# Designing an antibody against KhpA

KhpA is an RNA-binding protein, here from Liquorilactobacillus, and the sequence used may represent one domain of it. The site runs across helical, strand and loop segments, mixing charged and polar side chains with hydrophobic ones.

Target sequence: MTEADVRQLIIAIIKPLVAKPQMISLEVSQGSHFLIFNLSVAPQDLGRVIGRNGRIANALRTLIHNTRLNGKQRVRLIIKNT

The binder is an antibody Fv, a pair of heavy-chain and light-chain variable domains, numbered sequentially along each chain.

Starting design: VH: EVQLLESGPELVRLGASVKVSCKASGYTFTSHNMYWVKQSHGKSLEWIGYIFPLDGDTSYNQKFKGKATLTVDKSSSTAFMHLNSLTSEDSAVYYCARLSLLLNNGKIRFYWGQGTSVTVSS VL: DIVMTQAAPSVPVTPGESVSISCRSSKSLVDSDGVIYLYWFLQRPGQSPQLLIYRASDRASGVPDRFSGSGSGTAFTLRISKVEAEDVGVYYCMQSNQLPLTFGGGTKLDVK

Predicted structure:
Amino acid sequence: MTEADVRQLIIAIIKPLVAKPQMISLEVSQGSHFLIFNLSVAPQDLGRVIGRNGRIANALRTLIHNTRLNGKQRVRLIIKNT
Amino acid sequence: EVQLLESGPELVRLGASVKVSCKASGYTFTSHNMYWVKQSHGKSLEWIGYIFPLDGDTSYNQKFKGKATLTVDKSSSTAFMHLNSLTSEDSAVYYCARLSLLLNNGKIRFYWGQGTSVTVSS
Amino acid sequence: DIVMTQAAPSVPVTPGESVSISCRSSKSLVDSDGVIYLYWFLQRPGQSPQLLIYRASDRASGVPDRFSGSGSGTAFTLRISKVEAEDVGVYYCMQSNQLPLTFGGGTKLDVK
């Protein structure tokens, strides 16, 4: 998978869950050991994206954190509100 | 050092079309919605719509459907707004804008272009 | 559409005085979790708008403490204590509770 593929996967999963799609953003930053995908959503939408007891966020992280970009680069997802 | 640099002033004739550009720098262009706002002569601000550059998804204020078309060129990190069938009521300053979460302190900021003046002459 | 109304088109003020600017919405801007999707912007002469307040009361980065926002439901206030000469400009409220995003008509602060 490429970085662009991971971006599109995150957006495709998140958009149906939010009430305010105009407030979504997805920034990528380089960490020490990971390429970090920073997802921001409206405050109202944070609970929807995380899900009950964290179930949705944990499932999304499991799917993404086991991915290697171009077979090498490890990735992490961080979810924030605006 | 996020910067939104808009194209220069336009003087256009009634019934013509105009295309305003907004060149983004200092951030990953595909990561954020780009908003467009009209400021009528000296007064009101009106939201035109937004486009998400990653997938090209748009949302328009119904008032501007058929008048404005939003597009992007990802390779040049540039957003465009096309206005058709210009009338004197389209004379305004047009802004591109972007909302951001500042990762270092958790506060938000709006980034605005410098504005593009469009003047429709008869 | 949610209509945003700023009843006062301008307010004269002397430096050092305090002033309040009002904004009303045609529908409540409070959602189910108590979050209020109201923004205040300042547009200084010849400049693009800049964000002052979001979520009705949170100051944006770099905005001094003399700016404060309050209100809930349909009535909102921006208060500027100890007005300074550089506070001159037009103040706009905006709602993002629902699309389309809508702005108030603006209130010019005329600092003498």

Nothing here has been tested at the bench: all structures and effects on binding are computed. Each candidate is built from, and compared with, the best design so far, called the reference.

## The light-chain CDR1 loop

The first candidate has tryptophan in place of light-chain Tyr37, and it ranks worse. The tyrosine lies against target Lys20, Met23 and Pro43 and hydrogen-bonds to the backbone of Gln44. Tryptophan is bulkier and lacks the hydroxyl, which may matter in these surroundings, but the variant cannot be placed reliably enough to tell. The starting design remains the reference.

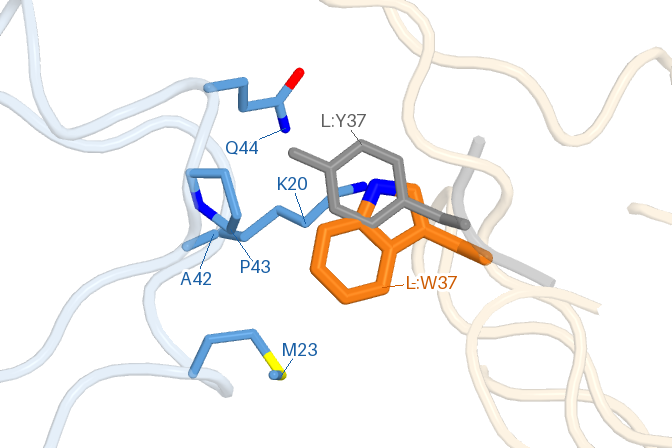
Tryptophan in place of light-chain Tyr37 near target Lys20, Met23, Pro43 and Gln44, with the old side chain gray, the new one orange and target residues blue. Throughout, dashed lines are the polar contacts of just the one model drawn; the description keeps to bonds found in a majority of the models.

## The heavy-chain CDR1 loop

With aspartate in place of heavy-chain Ser31, the design is expected to be a stronger binder. The serine touches target Leu26 and hydrogen-bonds to its backbone. Aspartate keeps the packing and the backbone-to-backbone bond, and also forms a salt bridge with target Arg7. This pairing of opposite charges is the likely source of the gain. Heavy-chain His32 picks up a hydrogen bond to the Leu26 backbone, while light-chain Tyr37 loses its bond to target Gln44. This candidate becomes the reference.

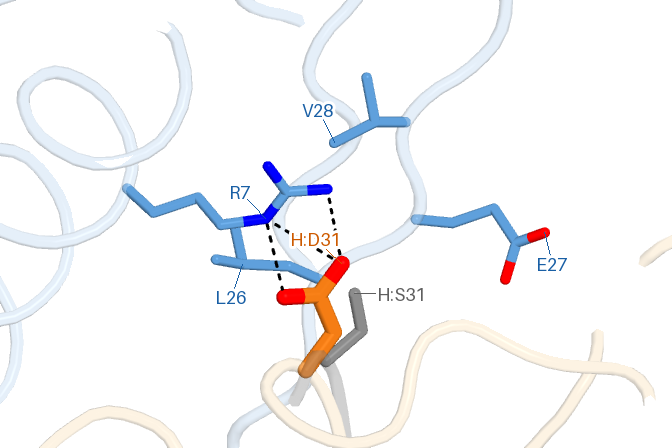
Aspartate in place of heavy-chain Ser31, with target Arg7, Leu26, Glu27 and Val28.

## Aromatic and aliphatic contacts across both chains

The next candidate combines tyrosine in place of heavy-chain Phe52, phenylalanine in place of heavy-chain Leu101 and glutamine in place of light-chain Tyr37. It ranks far worse. In the reference, these residues rest respectively on target Ile11, on Thr82, and on Lys20 and Met23. The variant has no dependable modelled arrangement, and this comparison cannot divide the blame among the substitutions.

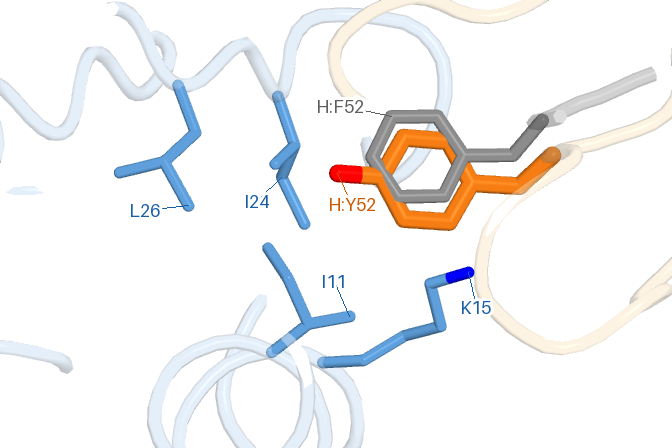
Tyrosine in place of heavy-chain Phe52, with target Ile11, Lys15, Ile24 and Leu26.

## The heavy-chain loops facing Arg7 and Ile11

Valine in place of heavy-chain Leu54 gives a much weaker expected binder. The leucine, in CDR2, lies along target Arg7, Gln8 and Ile11 on a helical face. Valine is also hydrophobic, but it is shorter and branches closer to the backbone, so it may fail to reach that surface. The variant's position on the target is too uncertain to confirm this.

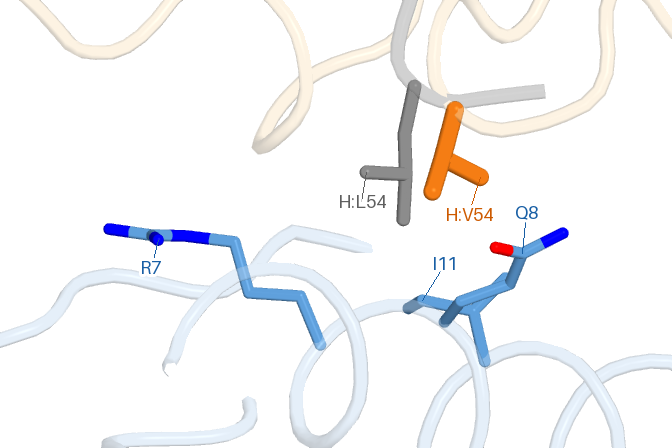
Valine in place of heavy-chain Leu54, with target Arg7, Gln8 and Ile11.

A candidate with glycine in place of heavy-chain Phe52 ranks far worse. The phenyl ring, also in CDR2, provides a nonpolar partner for target Ile11. Glycine removes that partner and makes the loop more flexible. Either effect could explain why no convincing complex emerges.

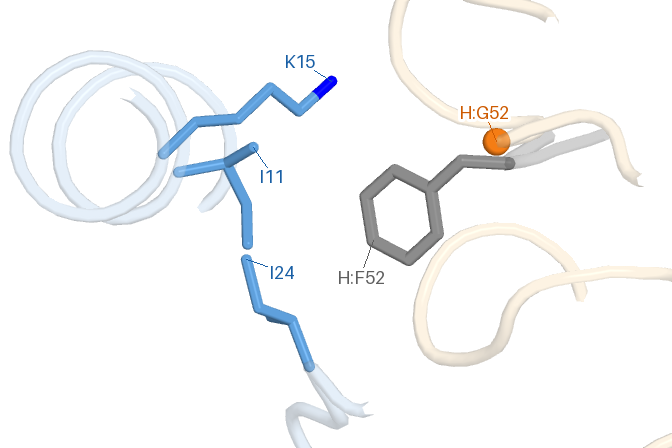
Glycine in place of heavy-chain Phe52, with target Ile11, Lys15 and Ile24.

Putting serine in place of heavy-chain Phe52 also leads to a far worse ranking, again without a reliable placement. A small polar side chain is presumably a poor substitute for a ring against target Ile11, whose side chain offers no hydrogen-bonding partner.

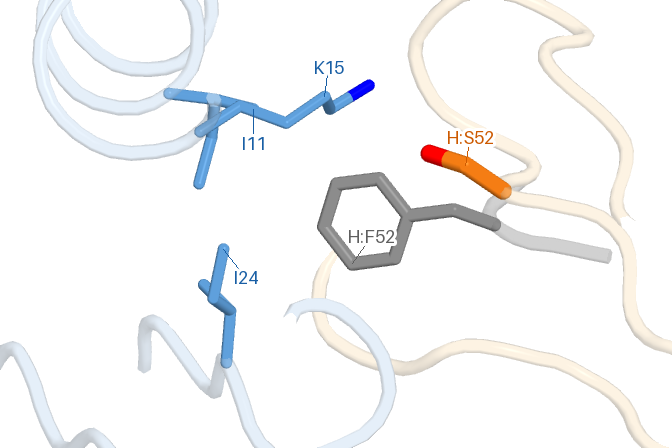
Serine in place of heavy-chain Phe52, with target Ile11, Lys15 and Ile24.

Back in CDR1, phenylalanine in place of heavy-chain Asp31 is expected to bind much more weakly. The aspartate pairs with target Arg7 and sits against Leu26. A phenyl ring might seem suited to the leucine, but it cannot form the salt bridge, and the variant's binding arrangement is unresolved. Because uncharged serine does support a modelled complex, the ring's bulk probably matters as well as the lost charge.

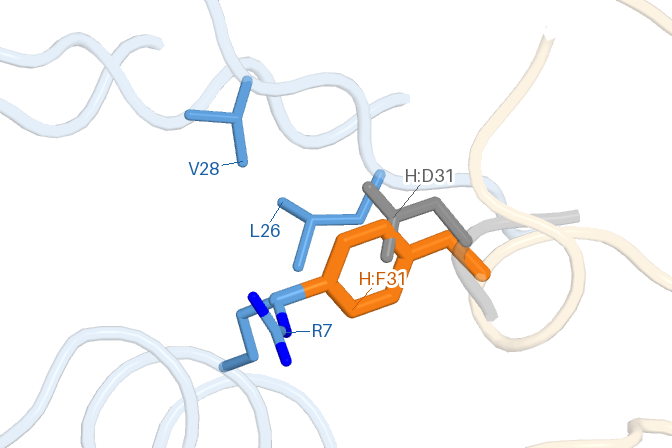
Phenylalanine in place of heavy-chain Asp31, with target Arg7, Leu26 and Val28.

With tryptophan in place of heavy-chain Phe52, the candidate ranks far worse. Tryptophan retains an aromatic surface that could cover target Ile11, yet no trustworthy complex results. Since both smaller and larger residues fare poorly, the position appears to need a particular shape.

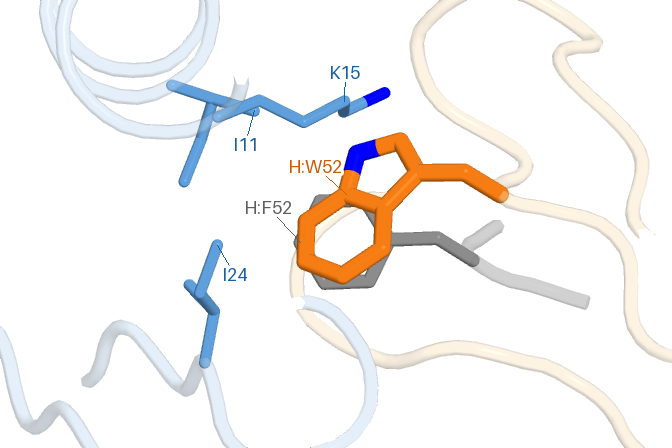
Tryptophan in place of heavy-chain Phe52, with target Ile11, Lys15 and Ile24.

## Heavy-chain CDR2 and light-chain CDR3

Histidine in place of heavy-chain Phe52, asparagine in place of heavy-chain Asp55 and proline in place of light-chain Asn97 together rank far worse. Histidine brings a more polar ring to the position facing target Ile11. Asparagine removes the charge that pairs with target Lys15, and proline constrains a stretch of backbone that hydrogen-bonds to target Lys20. Any of these could be costly, but the variant cannot be positioned with confidence and their effects are not separated.

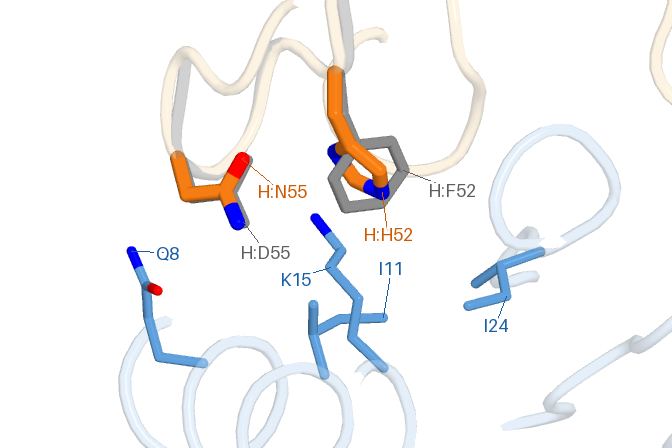
Histidine in place of heavy-chain Phe52 and asparagine in place of heavy-chain Asp55, laid onto the earlier design's pose, with target Gln8, Ile11, Lys15 and Ile24.

Taken alone, tyrosine in place of heavy-chain Phe52 makes a much weaker expected binder. The new ring still rests on target Ile11, so the contacts do not explain the loss. The added hydroxyl may be hard to accommodate. This substitution could be enough to account for the poor showing of the earlier combination that contains it, although that does not clear its companions.

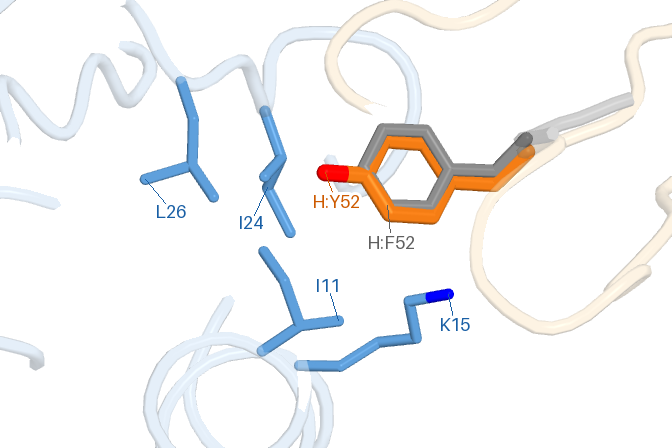
Tyrosine in place of heavy-chain Phe52, with target Ile11, Lys15, Ile24 and Leu26.

## The heavy-chain CDR3 loop

Glycine in place of heavy-chain Leu101 ranks better. The leucine touches target Thr82, whereas glycine makes no lasting contact. Heavy-chain Ile108 now meets Thr82, and light-chain Tyr37 regains its hydrogen bond to the backbone of target Gln44, while light-chain Asp31 loses a hydrogen bond to that glutamine. Removing the side chain may let the neighboring loops settle more favorably. The glycine is carried forward, alongside heavy-chain Asp31, in the new reference.

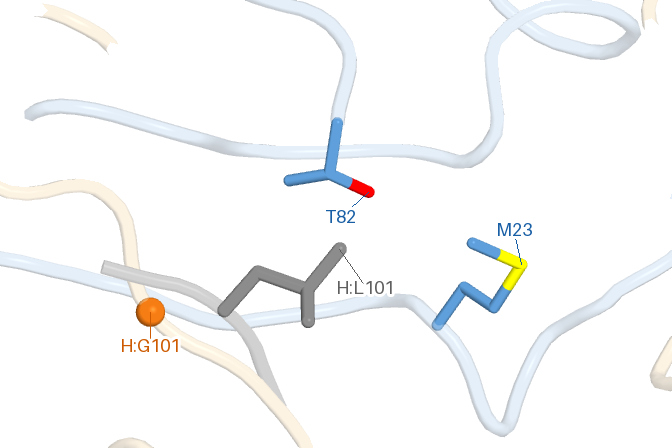
Glycine in place of heavy-chain Leu101, with target Met23 and Thr82.

## The light-chain loops around Lys20 and Pro43

The next candidate has threonine in place of light-chain Val35, tryptophan in place of light-chain Tyr37 and asparagine in place of light-chain Asp58. It is expected to be a stronger binder. Threonine only grazes target Pro43, on which valine rests. Tryptophan gives up the hydrogen bond to target Gln44 but covers Ala42 as well as Lys20, Met23 and Pro43. Light-chain position 58 has no steady contact with the target before or after.

Nearby, light-chain Asp31 gains a salt bridge with target Lys20 and a hydrogen bond to Gln44, and light-chain Arg55 gains a hydrogen bond to target Thr82. Heavy-chain Leu102 and Ile108 come away from Thr82, and light-chain Leu99 from target Gln22.

Tryptophan alone ranks worse in the starting design, so its value appears to depend on context, whether the accompanying substitutions or the earlier heavy-chain ones. The credit belongs to the combination, and all three substitutions enter the reference.

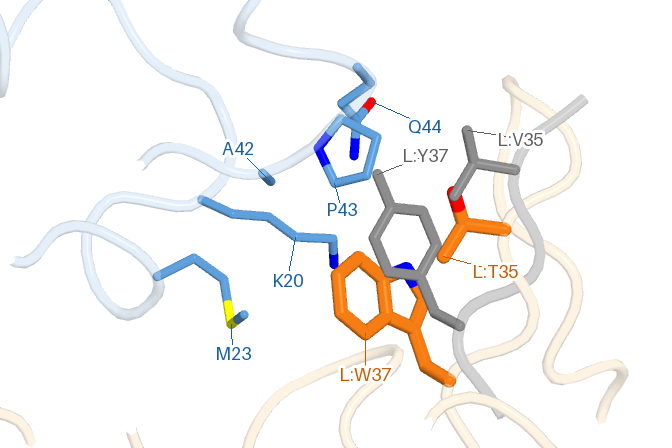
Tryptophan in place of light-chain Tyr37 and threonine in place of light-chain Val35, with target Lys20, Met23, Ala42, Pro43 and Gln44.

When glycine stands in place of light-chain Asp31, the design ranks worse. The salt bridge to target Lys20 and the hydrogen bond to Gln44 both disappear. Light-chain Ser96 gains a backbone hydrogen bond to Lys20, but this apparently does not make up for the carboxylate.

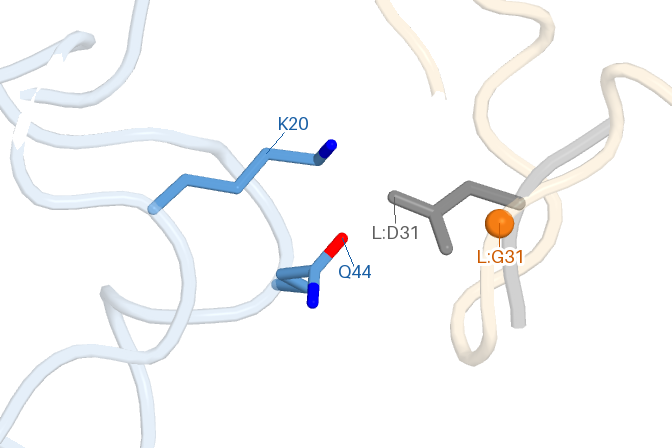
Glycine in place of light-chain Asp31, with target Lys20 and Gln44.

A weaker binder is expected with threonine in place of light-chain Trp37. Where the indole ring spans target Lys20, Met23, Ala42 and Pro43, threonine only brushes Lys20. Light-chain Thr35 moves onto Pro43 and light-chain Leu99 returns to target Gln22, while light-chain Arg55 loses a hydrogen bond to target Thr82. This largely nonpolar patch seems to favor a broad ring, provided the surroundings accommodate it.

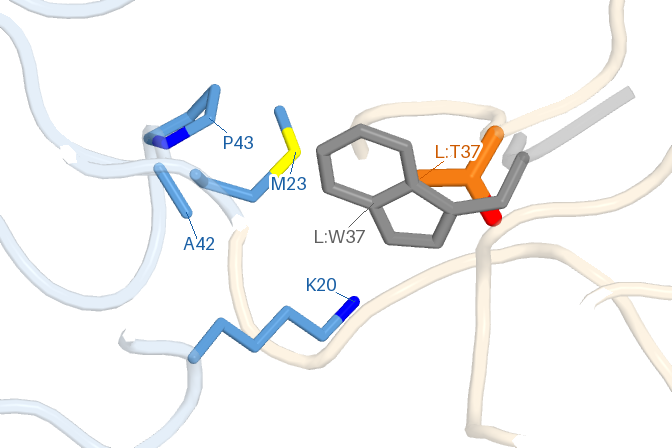
Threonine in place of light-chain Trp37, with target Lys20, Met23, Ala42 and Pro43.

## Across the heavy-chain loops

Phenylalanine in place of heavy-chain Asp31, leucine in place of heavy-chain Phe52 and aspartate in place of heavy-chain Leu102 produce a candidate that ranks far worse. The substitutions remove the charge paired with target Arg7, the ring on Ile11 and the leucine lying against Lys80. Aspartate could in principle pair with that lysine, but there is no reliable complex in which to look for this. Phenylalanine at heavy-chain position 31 is already costly alone in an earlier reference, so little can be concluded about the other two.

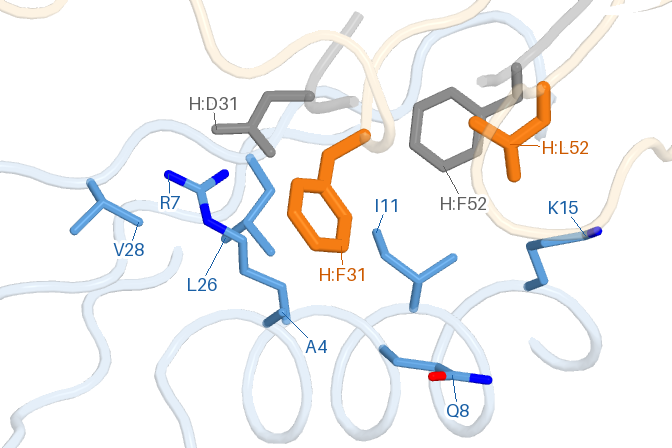
Phenylalanine in place of heavy-chain Asp31 and leucine in place of heavy-chain Phe52, with target Ala4, Arg7, Gln8, Ile11, Lys15 and Leu26.

## The whole interface

The best design carries the substitutions to heavy-chain Asp31 and Gly101 and to light-chain Thr35, Trp37 and Asn58. It ranks far better than the start, and its interface is predicted with confidence.

Final design: VH: EVQLLESGPELVRLGASVKVSCKASGYTFTDHNMYWVKQSHGKSLEWIGYIFPLDGDTSYNQKFKGKATLTVDKSSSTAFMHLNSLTSEDSAVYYCARLSGLLNNGKIRFYWGQGTSVTVSS VL: DIVMTQAAPSVPVTPGESVSISCRSSKSLVDSDGTIWLYWFLQRPGQSPQLLIYRASNRASGVPDRFSGSGSGTAFTLRISKVEAEDVGVYYCMQSNQLPLTFGGGTKLDVK

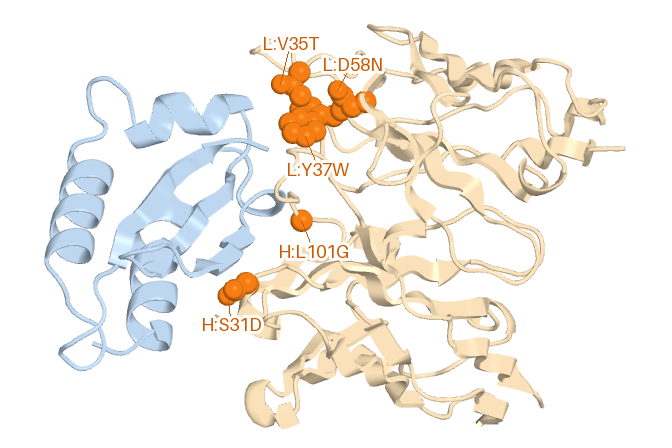
The whole final complex, with the target pale blue, the binder pale orange and side chains that differ from the start shown as orange spheres.

The predictions favor acidic side chains facing the target's basic residues: heavy-chain Asp31 at Arg7 and light-chain Asp31 at Lys20. Heavy-chain Asp55 and Asp57 likewise pair with target Lys15, although neither is tested alone. Around target Ile11 they favor a precise hydrophobic fit from heavy-chain Phe52 and Leu54. Over target Met23, Ala42 and Pro43 they favor a broad aromatic side chain at light-chain position 37, with tryptophan preferred only in the company of the other retained substitutions.

Hydrogen bonds complete the modelled interface, running from heavy-chain CDR1 to target Gln22, Leu26 and Glu27, and from the light-chain loops to target Lys20, Gln44 and Thr82. Heavy-chain position 101 needs no contact of its own and does better as glycine than as leucine. The predictions argue against replacing heavy-chain Phe52, even with another aromatic residue, against shortening heavy-chain Leu54, and against a bulky ring at heavy-chain position 31. They also disfavor a small side chain at light-chain position 37 and the loss of the carboxylate at light-chain position 31.